# Fitting a nanobody to a dioxygenase subunit

How can a binder cover nonpolar surface while also accommodating the charges beside it? Burying hydrocarbon is generally favorable, but stripping water from a charged group is costly unless a partner takes its place. This site on the small subunit of 3-phenylpropionate/cinnamic acid dioxygenase from Actinomycetes presents both kinds of chemistry.

Target sequence: MSADARLRLLLDRTEISDLLVRFARCLDERDFAGYAALFTDDCWLRLPGAEHRRRPGLAEFVAADLGRYHRTQHLSTNHQVEVHEGGDGDTASSRSYLYAVHLRSAEDPTDWWSVGGWYDNTYRREGGVWRIHTVEATPIWIGEGKQRPGNAG

Starting nanobody: QVQLVESGGGLVQPGGSLRLSCAASGFALFMFGMNWVRQPPGKGLEWVSGINRNGGKTVYADSVEGRFTIIRDNDKKMVYLQMTSLKTEDTAVYYCAKDAEPGGSGGGGDIDHEGQGTQVTVSS

Predicted starting complex, target first:
Amino acid sequence: MSADARLRLLLDRTEISDLLVRFARCLDERDFAGYAALFTDDCWLRLPGAEHRRRPGLAEFVAADLGRYHRTQHLSTNHQVEVHEGGDGDTASSRSYLYAVHLRSAEDPTDWWSVGGWYDNTYRREGGVWRIHTVEATPIWIGEGKQRPGNAG
Amino acid sequence: QVQLVESGGGLVQPGGSLRLSCAASGFALFMFGMNWVRQPPGKGLEWVSGINRNGGKTVYADSVEGRFTIIRDNDKKMVYLQMTSLKTEDTAVYYCAKDAEPGGSGGGGDIDHEGQGTQVTVSS
């Protein structure tokens, strides 16, 4: 592999890993329009509780899902990226680990649930820009905060 | 897409038994509490039974407690309602229903999806 080819691969891997970071950040910071902009027009998201096809309506879909929580924190780790060079355009795939905490109220930070597992994603380069094409969540385990004993008041 | 497909309904005499089945797909069943709800003729929906995500806690409406048993099989993606000692008052369309929020709920409070239903008719 030439030095130029290695540099291009490094840049592609870095850009795809940044998409995974922005995926998490947009959700947690409630930038749902920015979230939708990360995707191709023909995207397909398969999340643990529901799925969504195509970019239209995607921002509203995730806003409705996350709007029931006071705050969320999505941790994206262990990024495993493969770039697939093609004659007409490049594609890529990744697996990353998912850990997401959902806090139900501001008044009780022990009132949360979490999911652990991984995402299997595909990507497509469009006009020089990598975008997320598909997301498939594979949940493995769930965690919950401790329930508060009785009414303290 | 979330799909819940009920089956096993039918015509049965008072005192008889039926087992309803619910095939779940399009979501991670093991993360969610599940419910049975029913709609008697000319009435609104009423909650019948619930089960938490791993099956460790079950709850029942007073009218069916001791007669109905809710069961889940997460590996096969199935939920069941075993009904015994059926009464004419149990005549209804029965729906399998998914809790909206993961996290071990069993009480039927926030349901976001239900299936097409299966008819149970209890008459002589």

All structures and binding outcomes here come from computation rather than experiment. Residues are numbered sequentially along each chain, without an antibody numbering scheme. Each candidate carries replacements in the nanobody and is compared with the parent sequence, the best design so far.

## G33A and R53Y

Binder G33 has no steady target contact, while R53 rests against target I142 and forms a salt bridge with target E144. What happens when they become alanine and tyrosine?

The candidate is predicted to bind more tightly and becomes the parent sequence. Y53 lies against the same two residues without the salt bridge, A33 makes no lasting contact, and binder F27 loses its packing against target G49. These contacts do not explain the gain, and neither replacement can be credited alone.

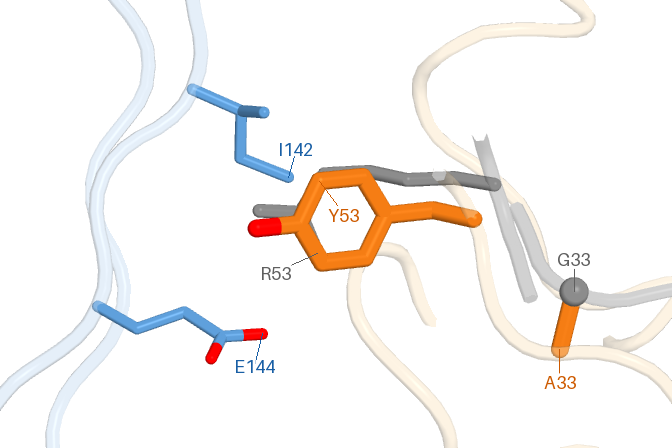
R53Y and G33A near target I142 and E144, with old side chains gray, new ones orange and target residues blue. These views use one predicted model apiece and draw its polar contacts as dashes; the text counts only contacts that most of the models share.

## D110W

Binder D110 forms a salt bridge with target R68. How does tryptophan fare in its place?

It is inferior by the score, so aspartate stays. W110 finds no steady partner, which suggests that a useful charge pair is given up for nothing in return.

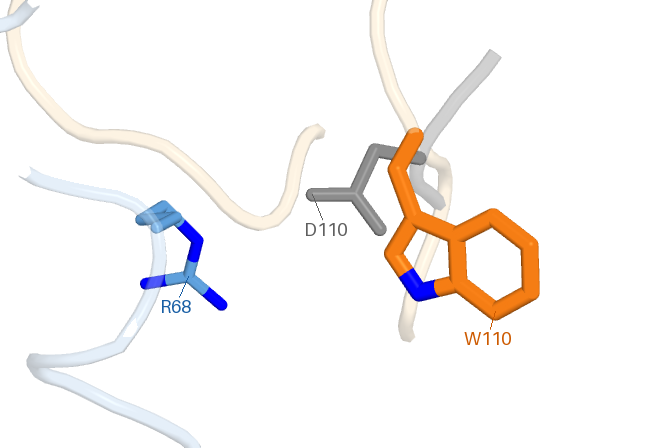
D110W beside target R68.

## F27V, K98H and D112H

Binder F27 grazes target P48 and G49, K98 lies against that same glycine, and D112 has no consistent contact. What follows from valine at 27 and histidines at 98 and 112?

Predicted binding is far weaker, and the candidate is dropped. It cannot be placed reliably on the target, so there are no contacts to show which replacement is responsible.

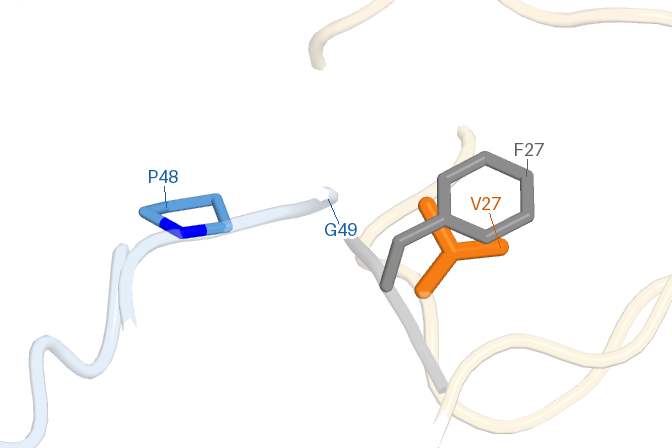
F27V with target P48 and G49.

## A28F and M31L

Binder A28 shares a backbone hydrogen bond with target P48 and touches target P139. Binder M31 nestles among target P48, W113, V115, P139 and I142. What do phenylalanine at 28 and leucine at 31 do?

The pair is far inferior by the score and is not kept. F28 retains the hydrogen bond and touches both prolines, but L31 misses W113 and V115. Branched leucine may lack methionine's reach, although the bulk at 28 could also contribute.

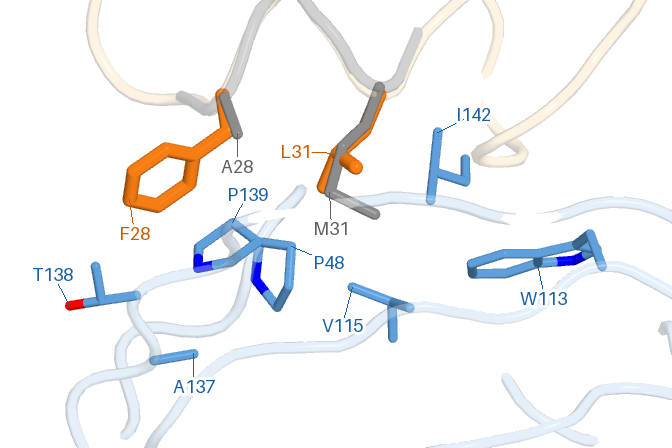
M31L and A28F among target residues including P48, W113, V115, P139 and I142.

## G107S

Binder G107 sits in a glycine-rich loop without steadily touching the target. Does serine make a difference?

Predicted binding is about the same, and the parent sequence stands. S107 also has no regular partner. Contacts between binder F30 and target W141, and between binder Y53 and target E144, loosen at no evident cost.

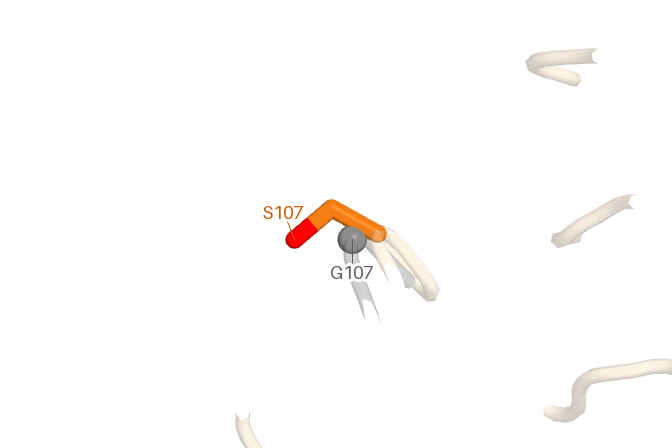
G107S, with no target residue close enough to draw.

## G56A

Binder G56 has no persistent target contact. What does adding a methyl group do?

The candidate is level with the parent sequence by the score and is not adopted. A56 does not engage the target either, which probably explains the indifference.

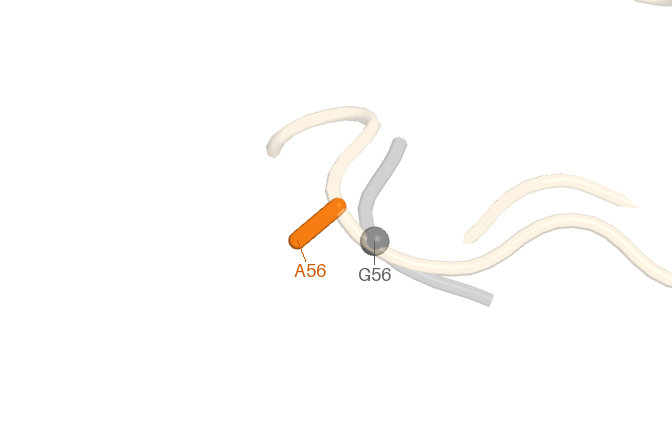
G56A, with no target residue near enough to show.

## G103A

Binder G103 only brushes target R104, I142 and E144. How does alanine compare?

This candidate is predicted to bind more tightly, and A103 is carried forward. It settles against target W113 and E144. The methyl group plausibly fills a small gap, and it may also restrain a flexible loop.

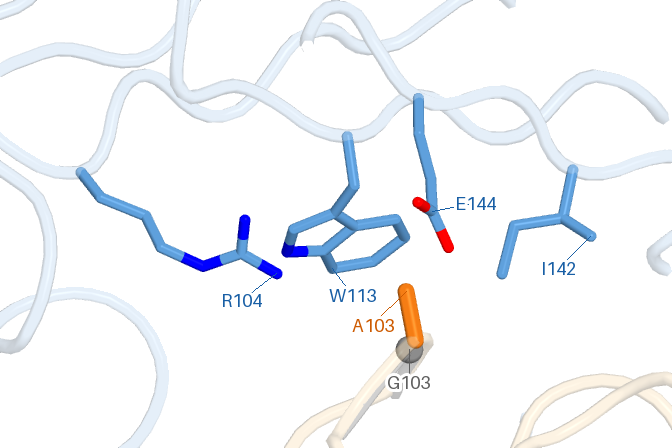
G103A with target R104, W113, I142 and E144.

## S105P

Binder S105 makes no sustained contact with the target. What happens when proline restricts its backbone?

Modelled binding hardly changes, so serine remains. P105 finds no steady contact. Binder A103 gains a backbone hydrogen bond to target R104 while binder Q1 loses a hydrogen bond to target E51, changes that may offset each other.

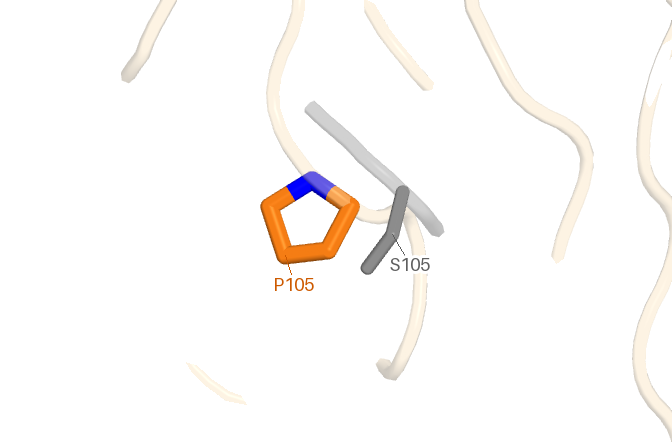
S105P, with no target residue close enough to appear.

## Y53R, G56A and G107S

Binder Y53 lies against target I142 and E144 and hydrogen bonds to the latter, while G56 and G107 lack steady contacts. What comes of restoring arginine together with alanine at 56 and serine at 107?

The combination is superior by the score, and all three enter the parent sequence. R53 touches I142 and regains the salt bridge with E144, while A56 and S107 remain unengaged. Since those two changed little individually, the charge pair is a plausible cause, but no candidate isolates it in this background.

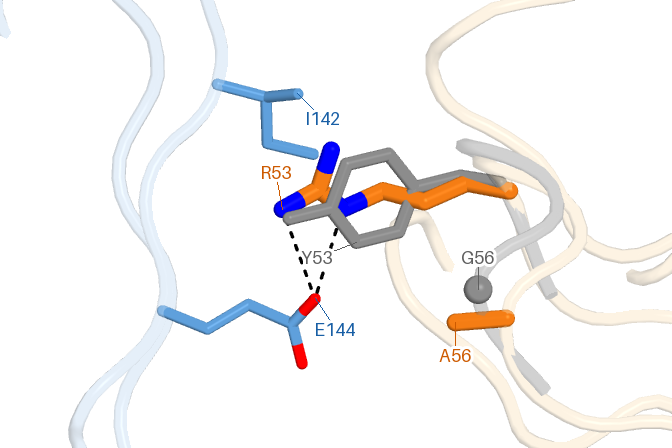
Y53R and G56A with target I142 and E144.

## F30M

Binder F30 lies along a target strand, touching P139, I140, W141 and I142. How does methionine, also nonpolar, perform here?

It is predicted to bind far more weakly, and phenylalanine is retained. M30 reaches only P139 and I140, although binder F27 gains contact with target G49. A broad ring probably covers this strand in a way that a slender chain cannot.

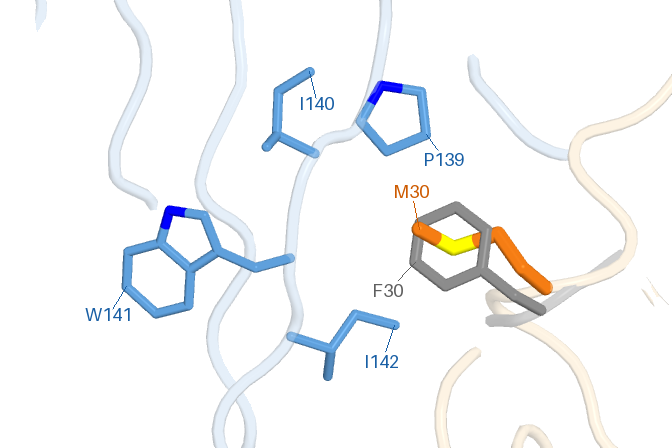
F30M along target P139, I140, W141 and I142.

## R53K and A103D

Binder R53 touches target I142 and pairs with target E144, while A103 rests against target W113 and E144. What is the effect of lysine at 53 and aspartate at 103?

By the score the result is far inferior, and both are discarded. K53 preserves arginine's contacts, while D103 trades alanine's packing for salt bridges with target R104 and R148. Binder F30 loses target I142, and binder E101 loses its packing against target R68 and its hydrogen bond to target Y69. The new charge pairs apparently cannot repay these losses.

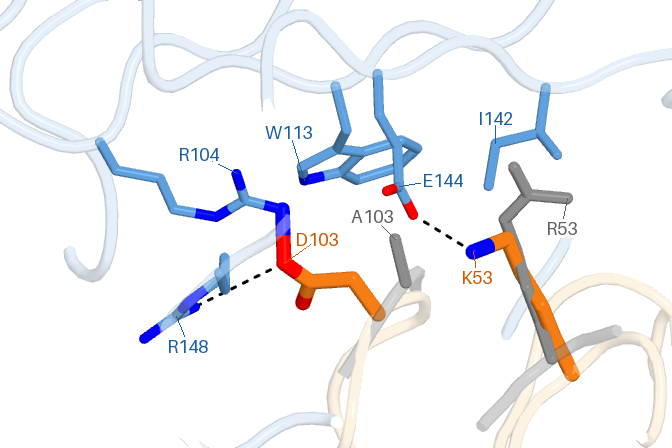
A103D and R53K with target R104, W113, I142, E144 and R148.

## A28F, M31L and R53Y

Binder A28 hydrogen bonds to target P48 and touches P48 and P139, binder M31 reaches the target patch around W113 and V115, and binder R53 meets target I142 and E144. How do phenylalanine, leucine and tyrosine fare together?

Predicted binding weakens, leaving the parent sequence in place. F28 touches both prolines without the backbone bond, L31 misses W113 and V115, and Y53 keeps its neighbors but forms no salt bridge. Binder K98 also loses target G49 and binder A103 loses target E144, though binder E101 gains a hydrogen bond to target W113. Any of the three replacements could contribute.

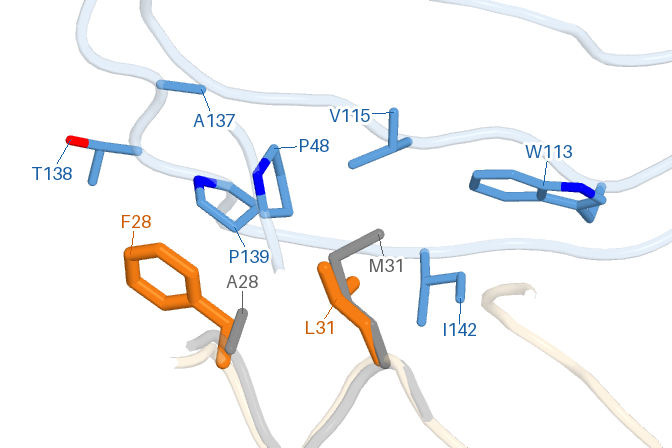
M31L and A28F with target residues including P48, W113, V115 and P139.

## F30N and R53K

Binder F30 covers target P139 through I142, and R53 bridges to target E144. What happens with asparagine at 30 and lysine at 53?

This candidate is expected to bind much more weakly and is set aside. No dependable bound arrangement emerges. Given the methionine result, losing the ring is a reasonable suspect, but lysine is never tested alone.

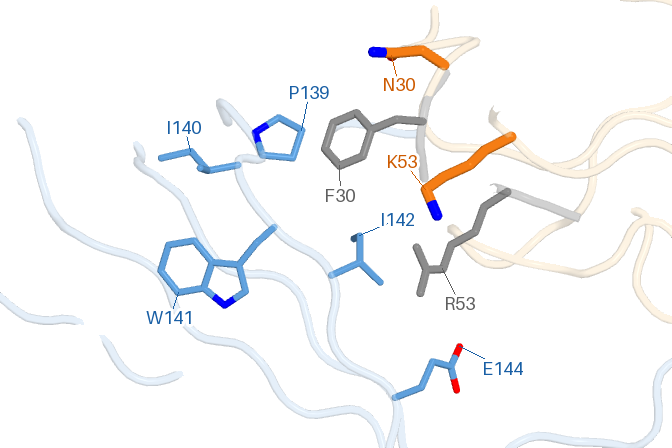
F30N and R53K with target P139, I140, W141, I142 and E144.

## A103D

Binder A103 sits against target W113 and E144. What does aspartate do on its own?

It is far inferior by the score, so alanine stays. D103 now lies close to the likewise negative E144, while binder F30 loses target W141 and binder F27 gains target G49. Repulsion may matter here, but both aspartate candidates lose alanine's packing, suggesting that this spot suits a small uncharged group.

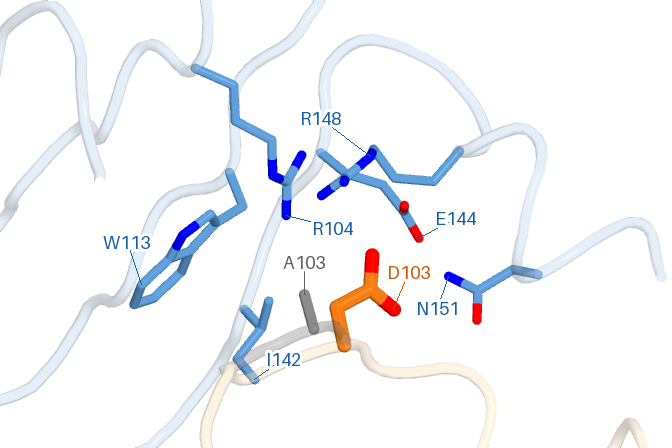
A103D among target residues including R104, W113, E144 and R148.

## A28M

Binder A28 touches target P48 and P139, with a backbone hydrogen bond to P48. How does the longer methionine compare?

Computed binding is much weaker, and the replacement is rejected. M28 touches only P139 and loses the backbone bond, while binder K98 loses its packing and hydrogen bond with target G49. Extra bulk probably disturbs the fit against this target loop, consistent with both candidates carrying F28.

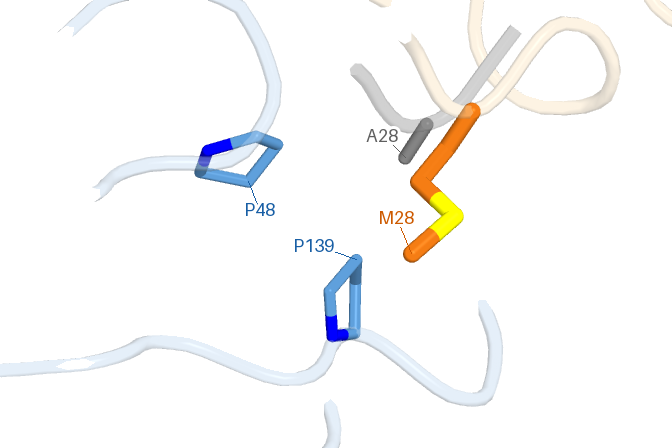
A28M beside target P48 and P139.

## The resulting design

The best design carries G33A, G56A, G103A and G107S, with the original arginine at 53. It is predicted to bind far more tightly than the starting nanobody, and its interface is modelled with confidence.

Final sequence: QVQLVESGGGLVQPGGSLRLSCAASGFALFMFAMNWVRQPPGKGLEWVSGINRNGAKTVYADSVEGRFTIIRDNDKKMVYLQMTSLKTEDTAVYYCAKDAEPAGSGSGGDIDHEGQGTQVTVSS

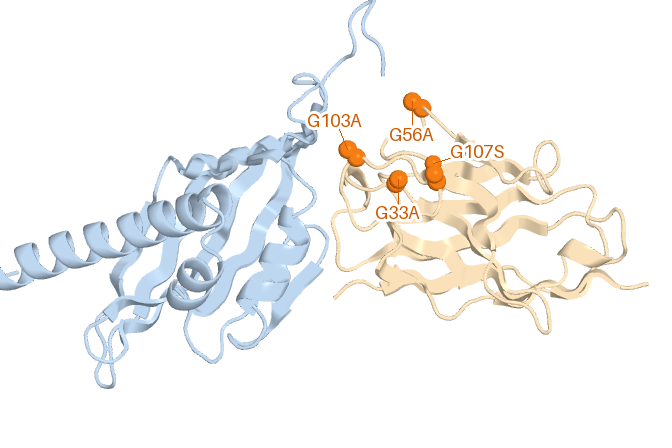
The whole final complex, with the target pale blue, the binder pale orange and side chains that differ from the start as orange spheres.

## What this target wants from a binder

The predictions favor a closely fitted nonpolar center. That means an aromatic ring at binder 30 along target P139 to I142, a small residue at binder 28 with its backbone bonded to target P48, and alanine at binder 103 against target W113. Methionine at binder 31 appears useful for reaching target W113 and V115, although it is never changed alone.

Around that center, the favored design matches charges: binder R53 with target E144, binder E101 with target R68 and R104, and binder D110 with target R68. Binder K98 hydrogen bonds to the backbone of target G49. The replacements at binder 33, 56 and 107 make no steady contact, and their individual value is uncertain.

The predictions argue against bulk at binder 28, removing the ring at 30, aspartate at 103 even when it finds salt bridges, and exchanging the charge at 110 for tryptophan.